# Interface edits in a minibinder against an FAD-dependent blue-light sensor

The target is an FAD-dependent blue-light sensor from Alphaproteobacteria.

Target sequence: MDETTLTKTLPRAGPTEECYRLIYRSHSLIPTDGSDGGADGLAAILRKARSKNAALGVTGALMLYDDWFAQVLEGPRDVVEALFGTIRADPRHESVRLDLAEAVPRRLFEKWAMAIVAEHHQPDLPMVATTGGLAQCAPWKVTLEQEAVLTRLRDLTRGYGRGS

Starting binder sequence: GKKYLFKDGNTKVFVFLDEDGTATVLIVIKKEAGLSEEEIEKIKEEVVEKLKNKVKQIYITVLFV

Modelled complex:
Amino acid sequence: MDETTLTKTLPRAGPTEECYRLIYRSHSLIPTDGSDGGADGLAAILRKARSKNAALGVTGALMLYDDWFAQVLEGPRDVVEALFGTIRADPRHESVRLDLAEAVPRRLFEKWAMAIVAEHHQPDLPMVATTGGLAQCAPWKVTLEQEAVLTRLRDLTRGYGRGS
Amino acid sequence: GKKYLFKDGNTKVFVFLDEDGTATVLIVIKKEAGLSEEEIEKIKEEVVEKLKNKVKQIYITVLFV
Repeated sequence: MDETTLTKTLPRAGPTEECYRLIYRSHSLIPTDGSDGGADGLAAILRKARSKNAALGVTGALMLYDDWFAQVLEGPRDVVEALFGTIRADPRHESVRLDLAEAVPRRLFEKWAMAIVAEHHQPDLPMVATTGGLAQCAPWKVTLEQEAVLTRLRDLTRGYGRGS
Repeated sequence: GKKYLFKDGNTKVFVFLDEDGTATVLIVIKKEAGLSEEEIEKIKEEVVEKLKNKVKQIYITVLFV
């Protein structure tokens, strides 16, 4: 008996509500070329997504590369599924493909309504006002489990996404 | 509204301020610029320094174009 098999058979010790993780990719129809119009559109998407995720108790990460979005969403199953339905219907992108949807024992991105990840950099983290100035809300270094998900997002934005 | 903080040949910085004191920042970098992680962090630090007394929260997104 190995640790992986034993872990899979034990009851989850997480929150009282089921934790669900969903990963998808899509092609942006909003310009990502650095123009003023593209910047306005992207900023609107990011601000709205963060606000909605926070209001719904959804956390996750998003990668944008070369006009492709890839996103991981974590939260209660019904909430995440309904949110994905809304995302799938959004006319600001196309070619939406679900990559992963499964119950998980815990969130990996619990501190972020939506972390943003550049190709070769750690997640961009919110800065909040404190008595000592602005401080980051989350650790400087991603965990190995987080890195595995971010690698999957990276692969999806380059058309190399894989199933199980 | 939108505000434009920096521009050089390789980098643009867009700042969007909300009424609640939140800033959404887009740092747009040309792919060919080849900026290191350290150089990108320095740009983020400059943005934070310029905004720190004007906002309650900053979100920074880096885009490569």

All structures and binding effects described here are computed, and none has been measured.

## 1. I58A

I58A ranks better than the starting design and becomes the incumbent. On binder strand 4, both Ile58 and Ala58 form a backbone hydrogen bond with target Met127, which needs no particular side chain. Binder Val55 gains packing against target Leu134, so the smaller residue may let the neighboring loop settle closer.

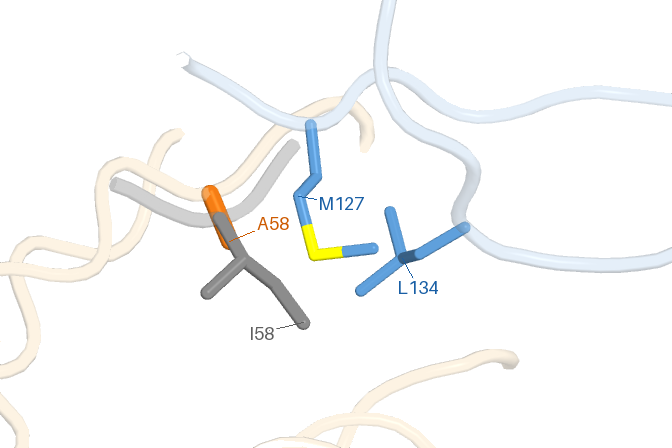
I58A beside target Met127 and Leu134, with the old side chain gray, the new one orange and target residues blue. Here and below, any dashes link polar atoms that lie close in one sampled model; only those that persist from model to model count as bonds in the text.

## 2. E37H, V55T, Q57H

Together, E37H, V55T and Q57H underperform the incumbent in silico. Binder position 37 has no lasting target contact either way, while Thr55 and His57 still rest against target Leu134 and Val128, respectively. Binder Thr24 loses its hydrogen bond to target Arg50. A polar threonine may also suit the leucine less well, but no edit is isolated.

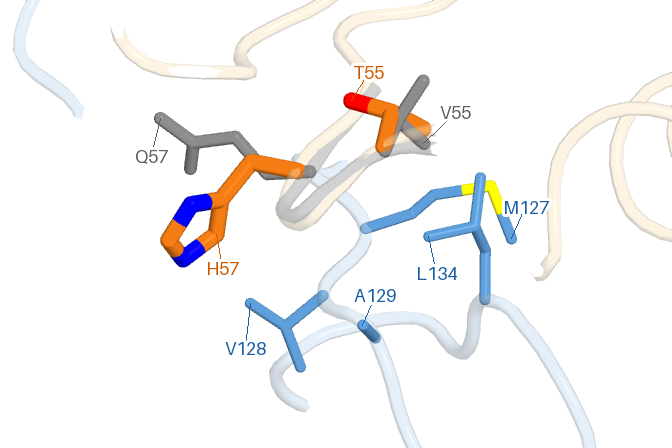
Q57H and V55T with target Met127, Val128, Ala129 and Leu134.

## 3. K12Q

K12Q is predicted to bind more weakly. On binder strand 2, glutamine hydrogen-bonds to the backbone of target Gly34 just as lysine does, so the contacts do not explain the decline. The lost positive charge may matter near this acidic stretch of the target.

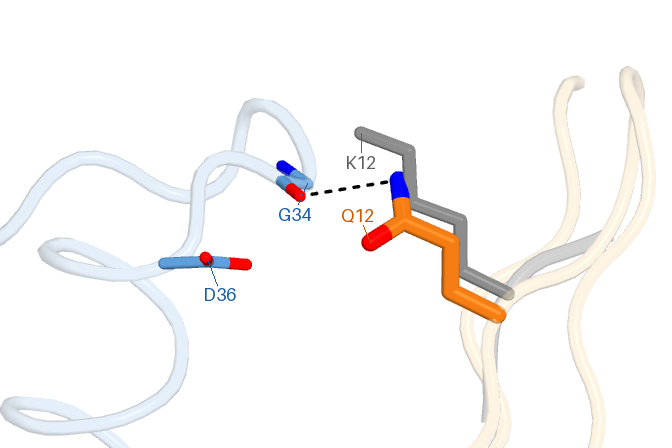
K12Q near target Gly34 and Asp36.

## 4. V55L, K56W

The pair V55L and K56W is disfavored by the calculation. In this binder loop, Trp56 keeps the backbone hydrogen bond to target Ala129 and adds packing there. Leu55, however, only grazes target Ala129 and Leu134, whereas valine sits against the latter. The loop may accommodate the extra bulk poorly.

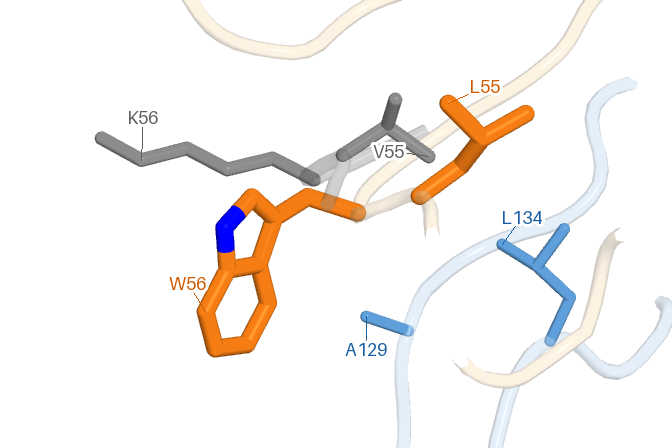
K56W and V55L alongside target Ala129 and Leu134.

## 5. Y59K

Y59K ranks far worse, and the binder can no longer be placed reliably. In the incumbent, Tyr59 on strand 4 lies against target Arg50 and Pro126. Lysine probably offers a poorer packing surface while bringing a positive charge close to the arginine.

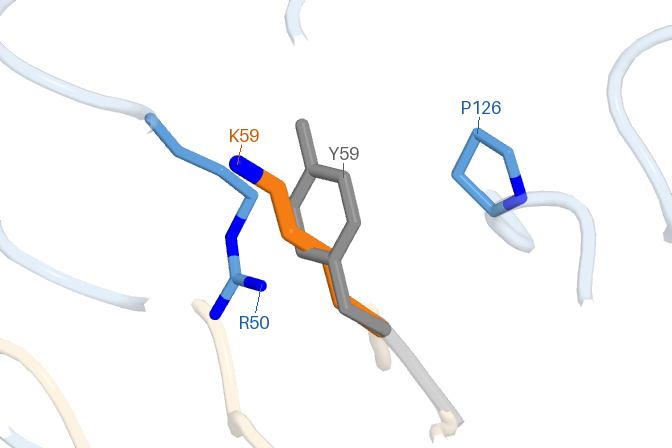
Y59K overlaid on the incumbent's pose, with target Arg50 and Pro126.

## 6. E37Q

E37Q leaves the ranking essentially unchanged and is not kept. Neither glutamate nor glutamine at this position on the binder's helix holds a steady target contact, consistent with the charge mattering little here.

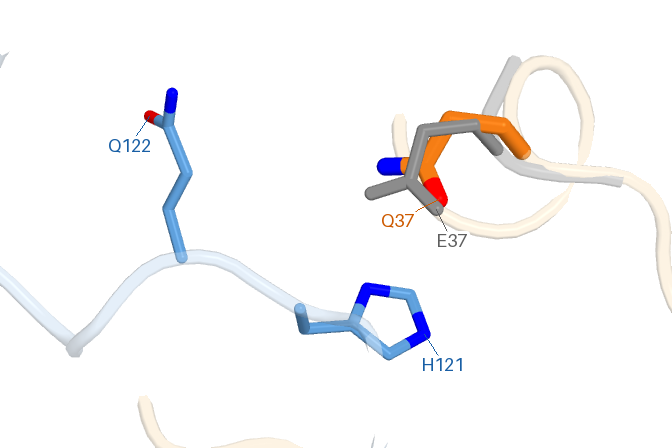
E37Q with target His121 and Gln122.

## 7. G1Q, F16R, V62E

Combining G1Q, F16R and V62E underperforms by a wide margin in silico and yields no dependable pose. In the incumbent, Gly1 has no stable target contact, Val62 only brushes target Ala118 and Asp124, and Phe16 covers target Ala39, Asp40 and Ala43. Losing that aromatic cover, or placing glutamate near target Asp124, could each be costly.

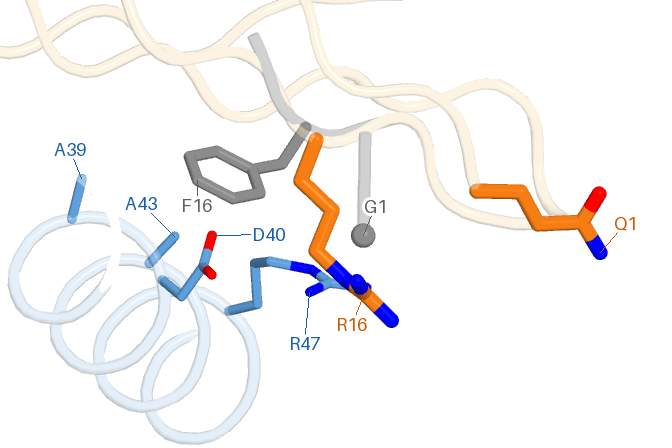
F16R and G1Q laid onto the incumbent's pose, with target Ala39, Asp40, Ala43 and Arg47.

## 8. V62Y

V62Y ranks about level with the incumbent, which stays. Like valine, tyrosine at this strand 4 position makes only glancing contact with target Asp124. Binder Leu63 gains packing on target Thr32, but it and binder Leu26 both lose target Leu42.

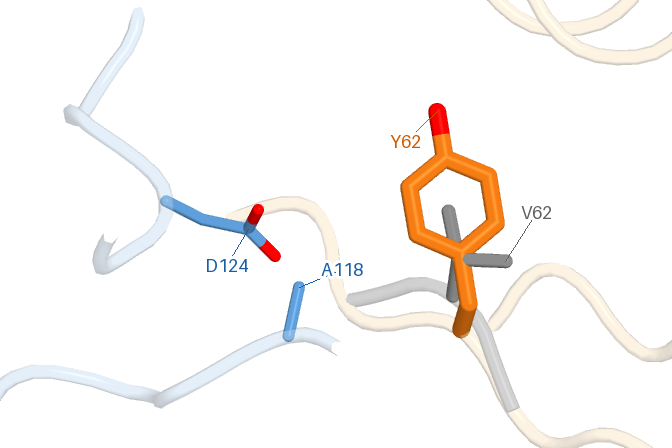
V62Y near target Ala118 and Asp124.

## 9. F16Y, K56N, Y59L

With F16Y, K56N and Y59L, predicted binding is about the same, and none is carried forward. Binder Tyr16 adds hydrogen bonds to target Ala39 and Asp40, Asn56 retains the backbone bond to target Ala129, and Leu59 still meets target Arg50 and Pro126. Binder Thr61 gains packing on target Leu46, but packing on target Leu42 and the bond from binder Thr24 to target Arg50 disappear. Gains and losses may cancel.

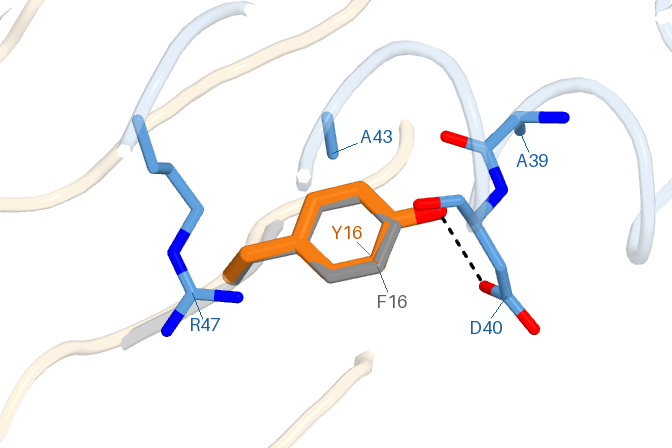
F16Y with target Ala39, Asp40, Ala43 and Arg47.

## 10. K52V, T61K

K52V with T61K is strongly disfavored by the calculation, leaving the binding mode uncertain. Binder Lys52, on the helix, scarcely reaches target Gly133, whereas Thr61 on strand 4 sits against target Ile116. A long, charged side chain at that nonpolar contact is the likelier cause, though the edits are not separated.

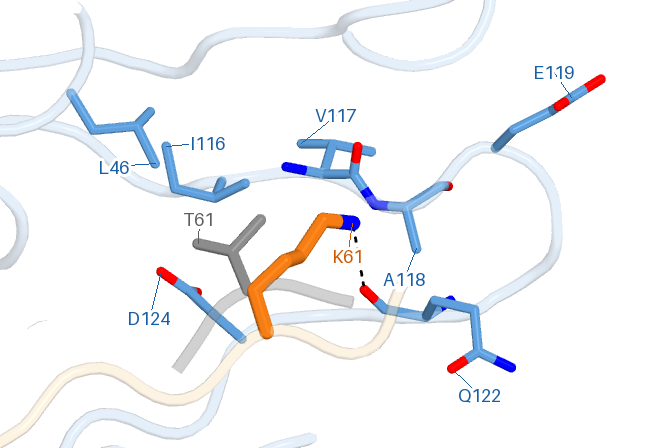
T61K amid target residues including Leu46, Ile116 and Asp124.

## 11. T24D, V28Y

T24D and V28Y together outperform the incumbent in silico, and both are kept. On binder strand 3, Thr24 packs against target Arg47 and hydrogen-bonds to Arg50, while Asp24 forms salt bridges with both. Binder Val28 hardly meets target Gly34, but Tyr28 spreads over target Asp33, Gly34 and Ala39. Binder Phe14 also gains contact with that glycine. Charge pairing and broader packing plausibly both contribute.

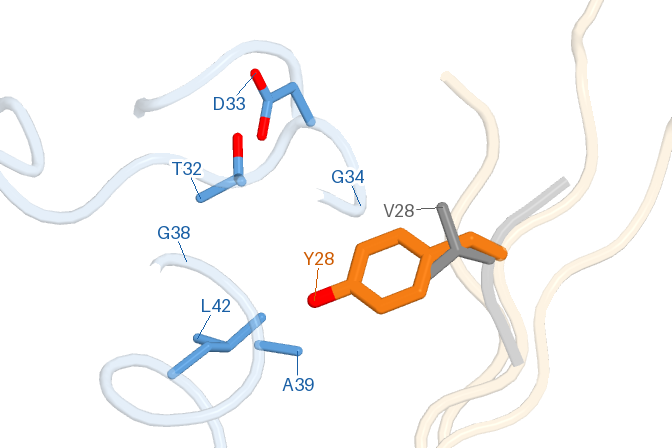
V28Y with target Thr32, Asp33, Gly34, Gly38, Ala39 and Leu42.

## 12. V48M, Q57I, V62R

The variant carrying V48M, Q57I and V62R is predicted to bind more tightly and becomes the incumbent. On the binder's helix, Met48 keeps valine's contacts with target Met127 and Leu134. On strand 4, Ile57 reaches target Pro126 as well as Val128, and Arg62 turns a marginal contact with target Asp124 into a salt bridge. Binder Ile60 gains packing on target Asp124 and Met127, although binder Phe14 loses target Gly34. Nonpolar packing and charge pairing may share the credit.

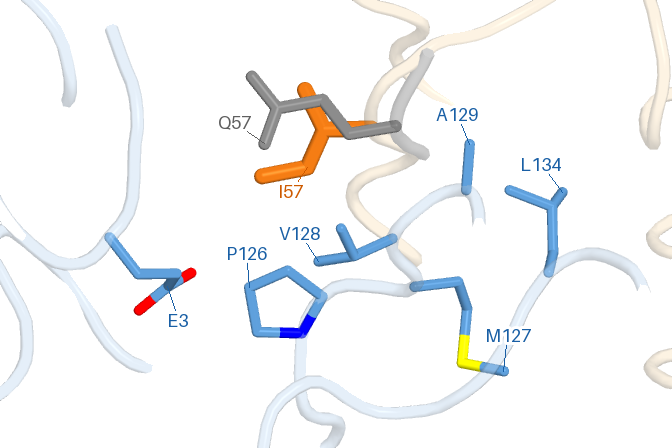
Q57I with target residues including Pro126, Met127 and Val128.

## 13. D24V, K31M, A58L

D24V, K31M and A58L together rank far worse. Binder Val24 touches target Ala43 and Arg47 but forfeits both arginine salt bridges, and binder Met31 loses the lysine's bridge to target Asp66. The backbone of binder Leu58 bonds to target Arg50 instead of Met127, and binder Lys56 releases target Ala129. This suggests that strand 4 shifts, on top of the lost charge pairs.

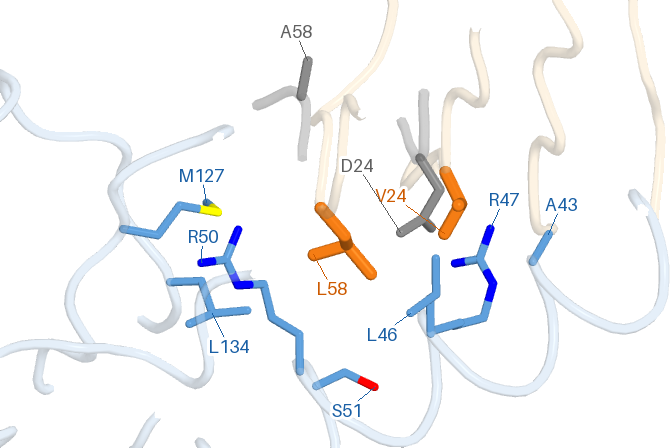
D24V and A58L with target residues including Ala43, Arg47, Arg50 and Met127.

## 14. Y28V, Y59F

For Y28V with Y59F, the prediction is weaker binding. Binder Val28 retains target Gly34 but gives up Asp33 and Ala39, while binder Phe59 preserves tyrosine's packing partners. Elsewhere, contacts appear with target Ala118 and His121, but binder Lys3 loses its salt bridge to target Asp36, and binder Leu26 leaves target Ala43. The local changes point more toward position 28, without proving it responsible.

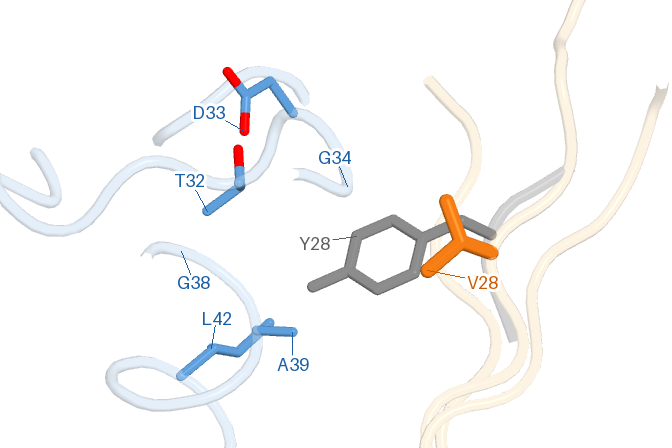
Y28V beside target residues including Asp33, Gly34 and Ala39.

## 15. D18A, K31F

D18A plus K31F underperforms severely in silico, and no trustworthy complex emerges. In the incumbent, Asp18 on strand 2 pairs with target Arg47, and the loop residue Lys31 pairs with target Asp66. Neither replacement can form a salt bridge, which probably explains the decline.

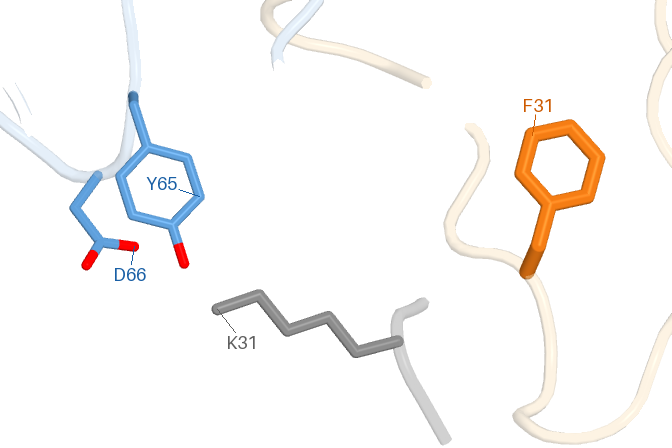
K31F superimposed on the incumbent's pose, with target Tyr65 and Asp66.

## 16. Y28L, Y59L

Y28L combined with Y59L ranks far worse, with no well-defined pose. The binder loses one ring from target Asp33, Gly34 and Ala39, and another from target Arg50 and Pro126. Since Leu59 is tolerated among the edits of step 9, either Leu28 or the combination may be at fault.

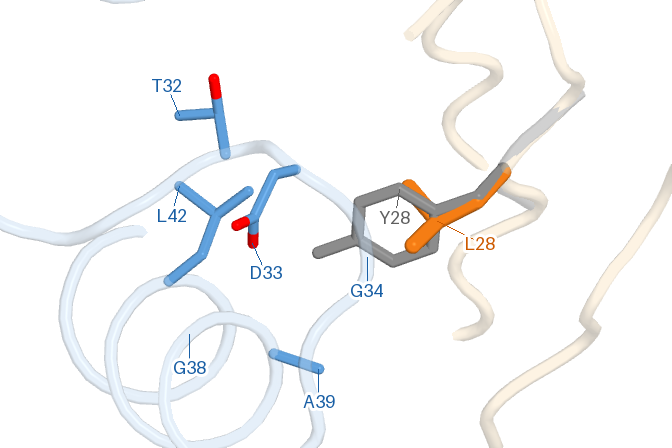
Y28L placed on the incumbent's pose, with target residues including Asp33, Gly34 and Ala39.

## 17. I60K

I60K is predicted to bind much more weakly, and its placement is unreliable. Binder Ile60 nestles against target Asp124 and Met127 from the middle of strand 4. Despite the nearby aspartate, this position appears to need nonpolar packing more than a positive charge.

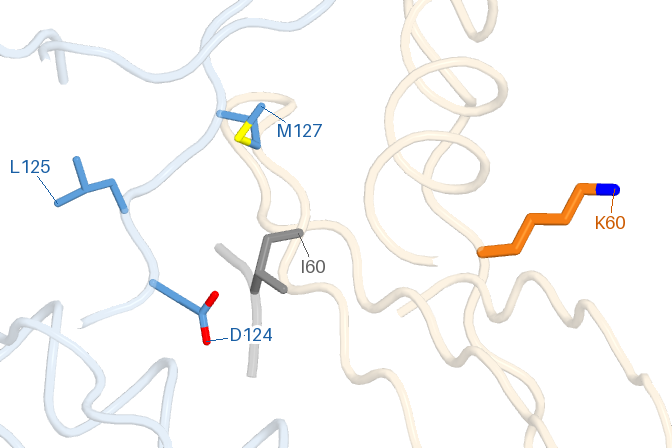
I60K overlaid on the incumbent's pose, with target Asp124, Leu125 and Met127.

## 18. K44T

K44T is heavily disfavored by the calculation. Lys44 reaches from the binder's helix to form a salt bridge with target Asp124, whereas the short, neutral threonine holds no target contact. Binder Thr61 gains a hydrogen bond to target Arg50, but binder Asp24, Lys56 and Ile57 lose their links to target Arg50, Ala129 and Pro126, respectively. The bridge may therefore help position the wider interface.

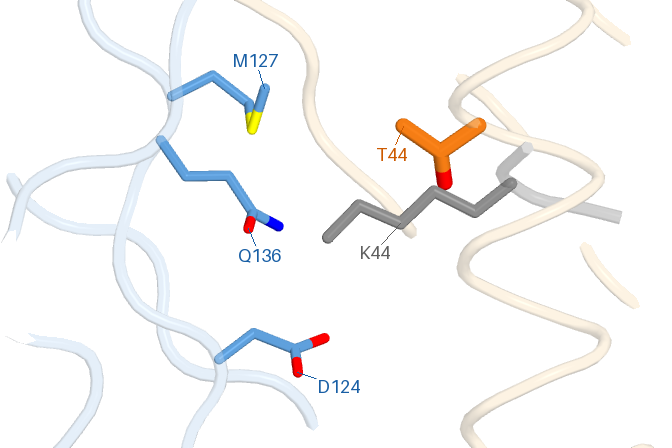
K44T with target Asp124, Met127 and Gln136.

## 19. K12Y

K12Y ranks worse than the incumbent. Binder Tyr12 loses the hydrogen bond to the backbone of target Gly34 and finds no substitute. Glutamine keeps that bond in step 3 yet also ranks worse, so lysine's charge or reach probably counts too.

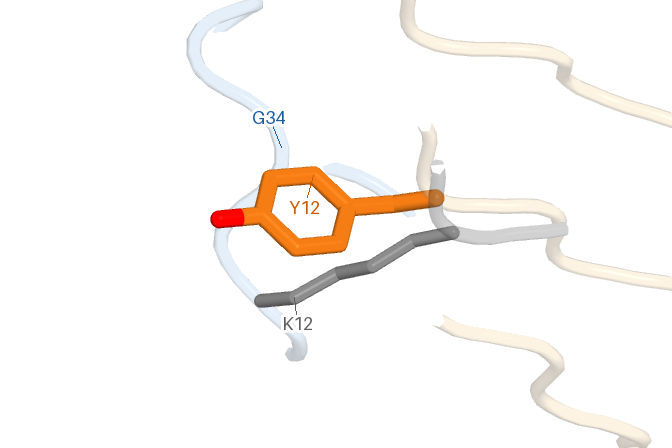
K12Y near target Gly34.

## The best design and what the predictions favor

The best design is the incumbent from step 12, carrying T24D, V28Y, V48M, Q57I, I58A and V62R. It ranks far better than the start, and its interface is predicted with confidence.

Final binder sequence: GKKYLFKDGNTKVFVFLDEDGTADVLIYIKKEAGLSEEEIEKIKEEVMEKLKNKVKIAYITRLFV

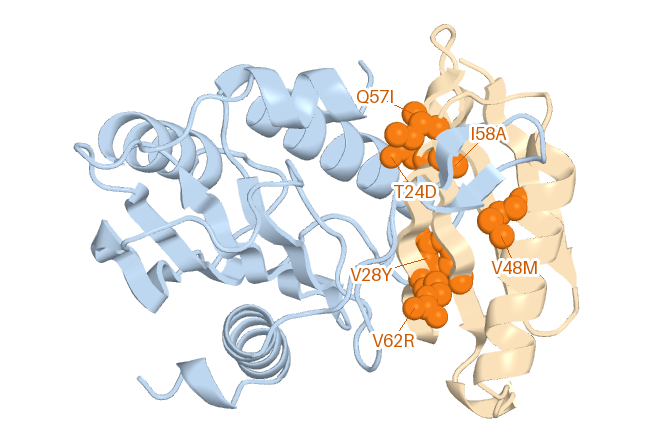
The final complex, with the target pale blue, the binder pale orange and side chains that differ from the start as orange spheres.

The predictions favor a binder that pairs its backbone at positions 56 and 58 with target Ala129 and Met127, with a small side chain at 58. Around this pairing they favor uncharged, largely nonpolar packing from binder Met48, Val55, Ile57, Tyr59, Ile60 and Thr61. Binder Phe14, Phe16, Leu26 and Tyr28 supply aromatic and aliphatic cover for the target loop and helix from Asp33 to Ala43.

They also favor complementary charges: acidic residues at binder positions 18 and 24 for target Arg47 and Arg50, lysine at 31 for target Asp66, long basic residues at 44 and 62 for target Asp124, and lysine at 12 beside target Gly34.

Single edits argue against lysine at binder positions 59 and 60, and against replacing Lys12 or Lys44. Combined edits argue, less specifically, against removing the other salt bridges, adding charge at 16 or 61, or enlarging loop positions 55 and 56.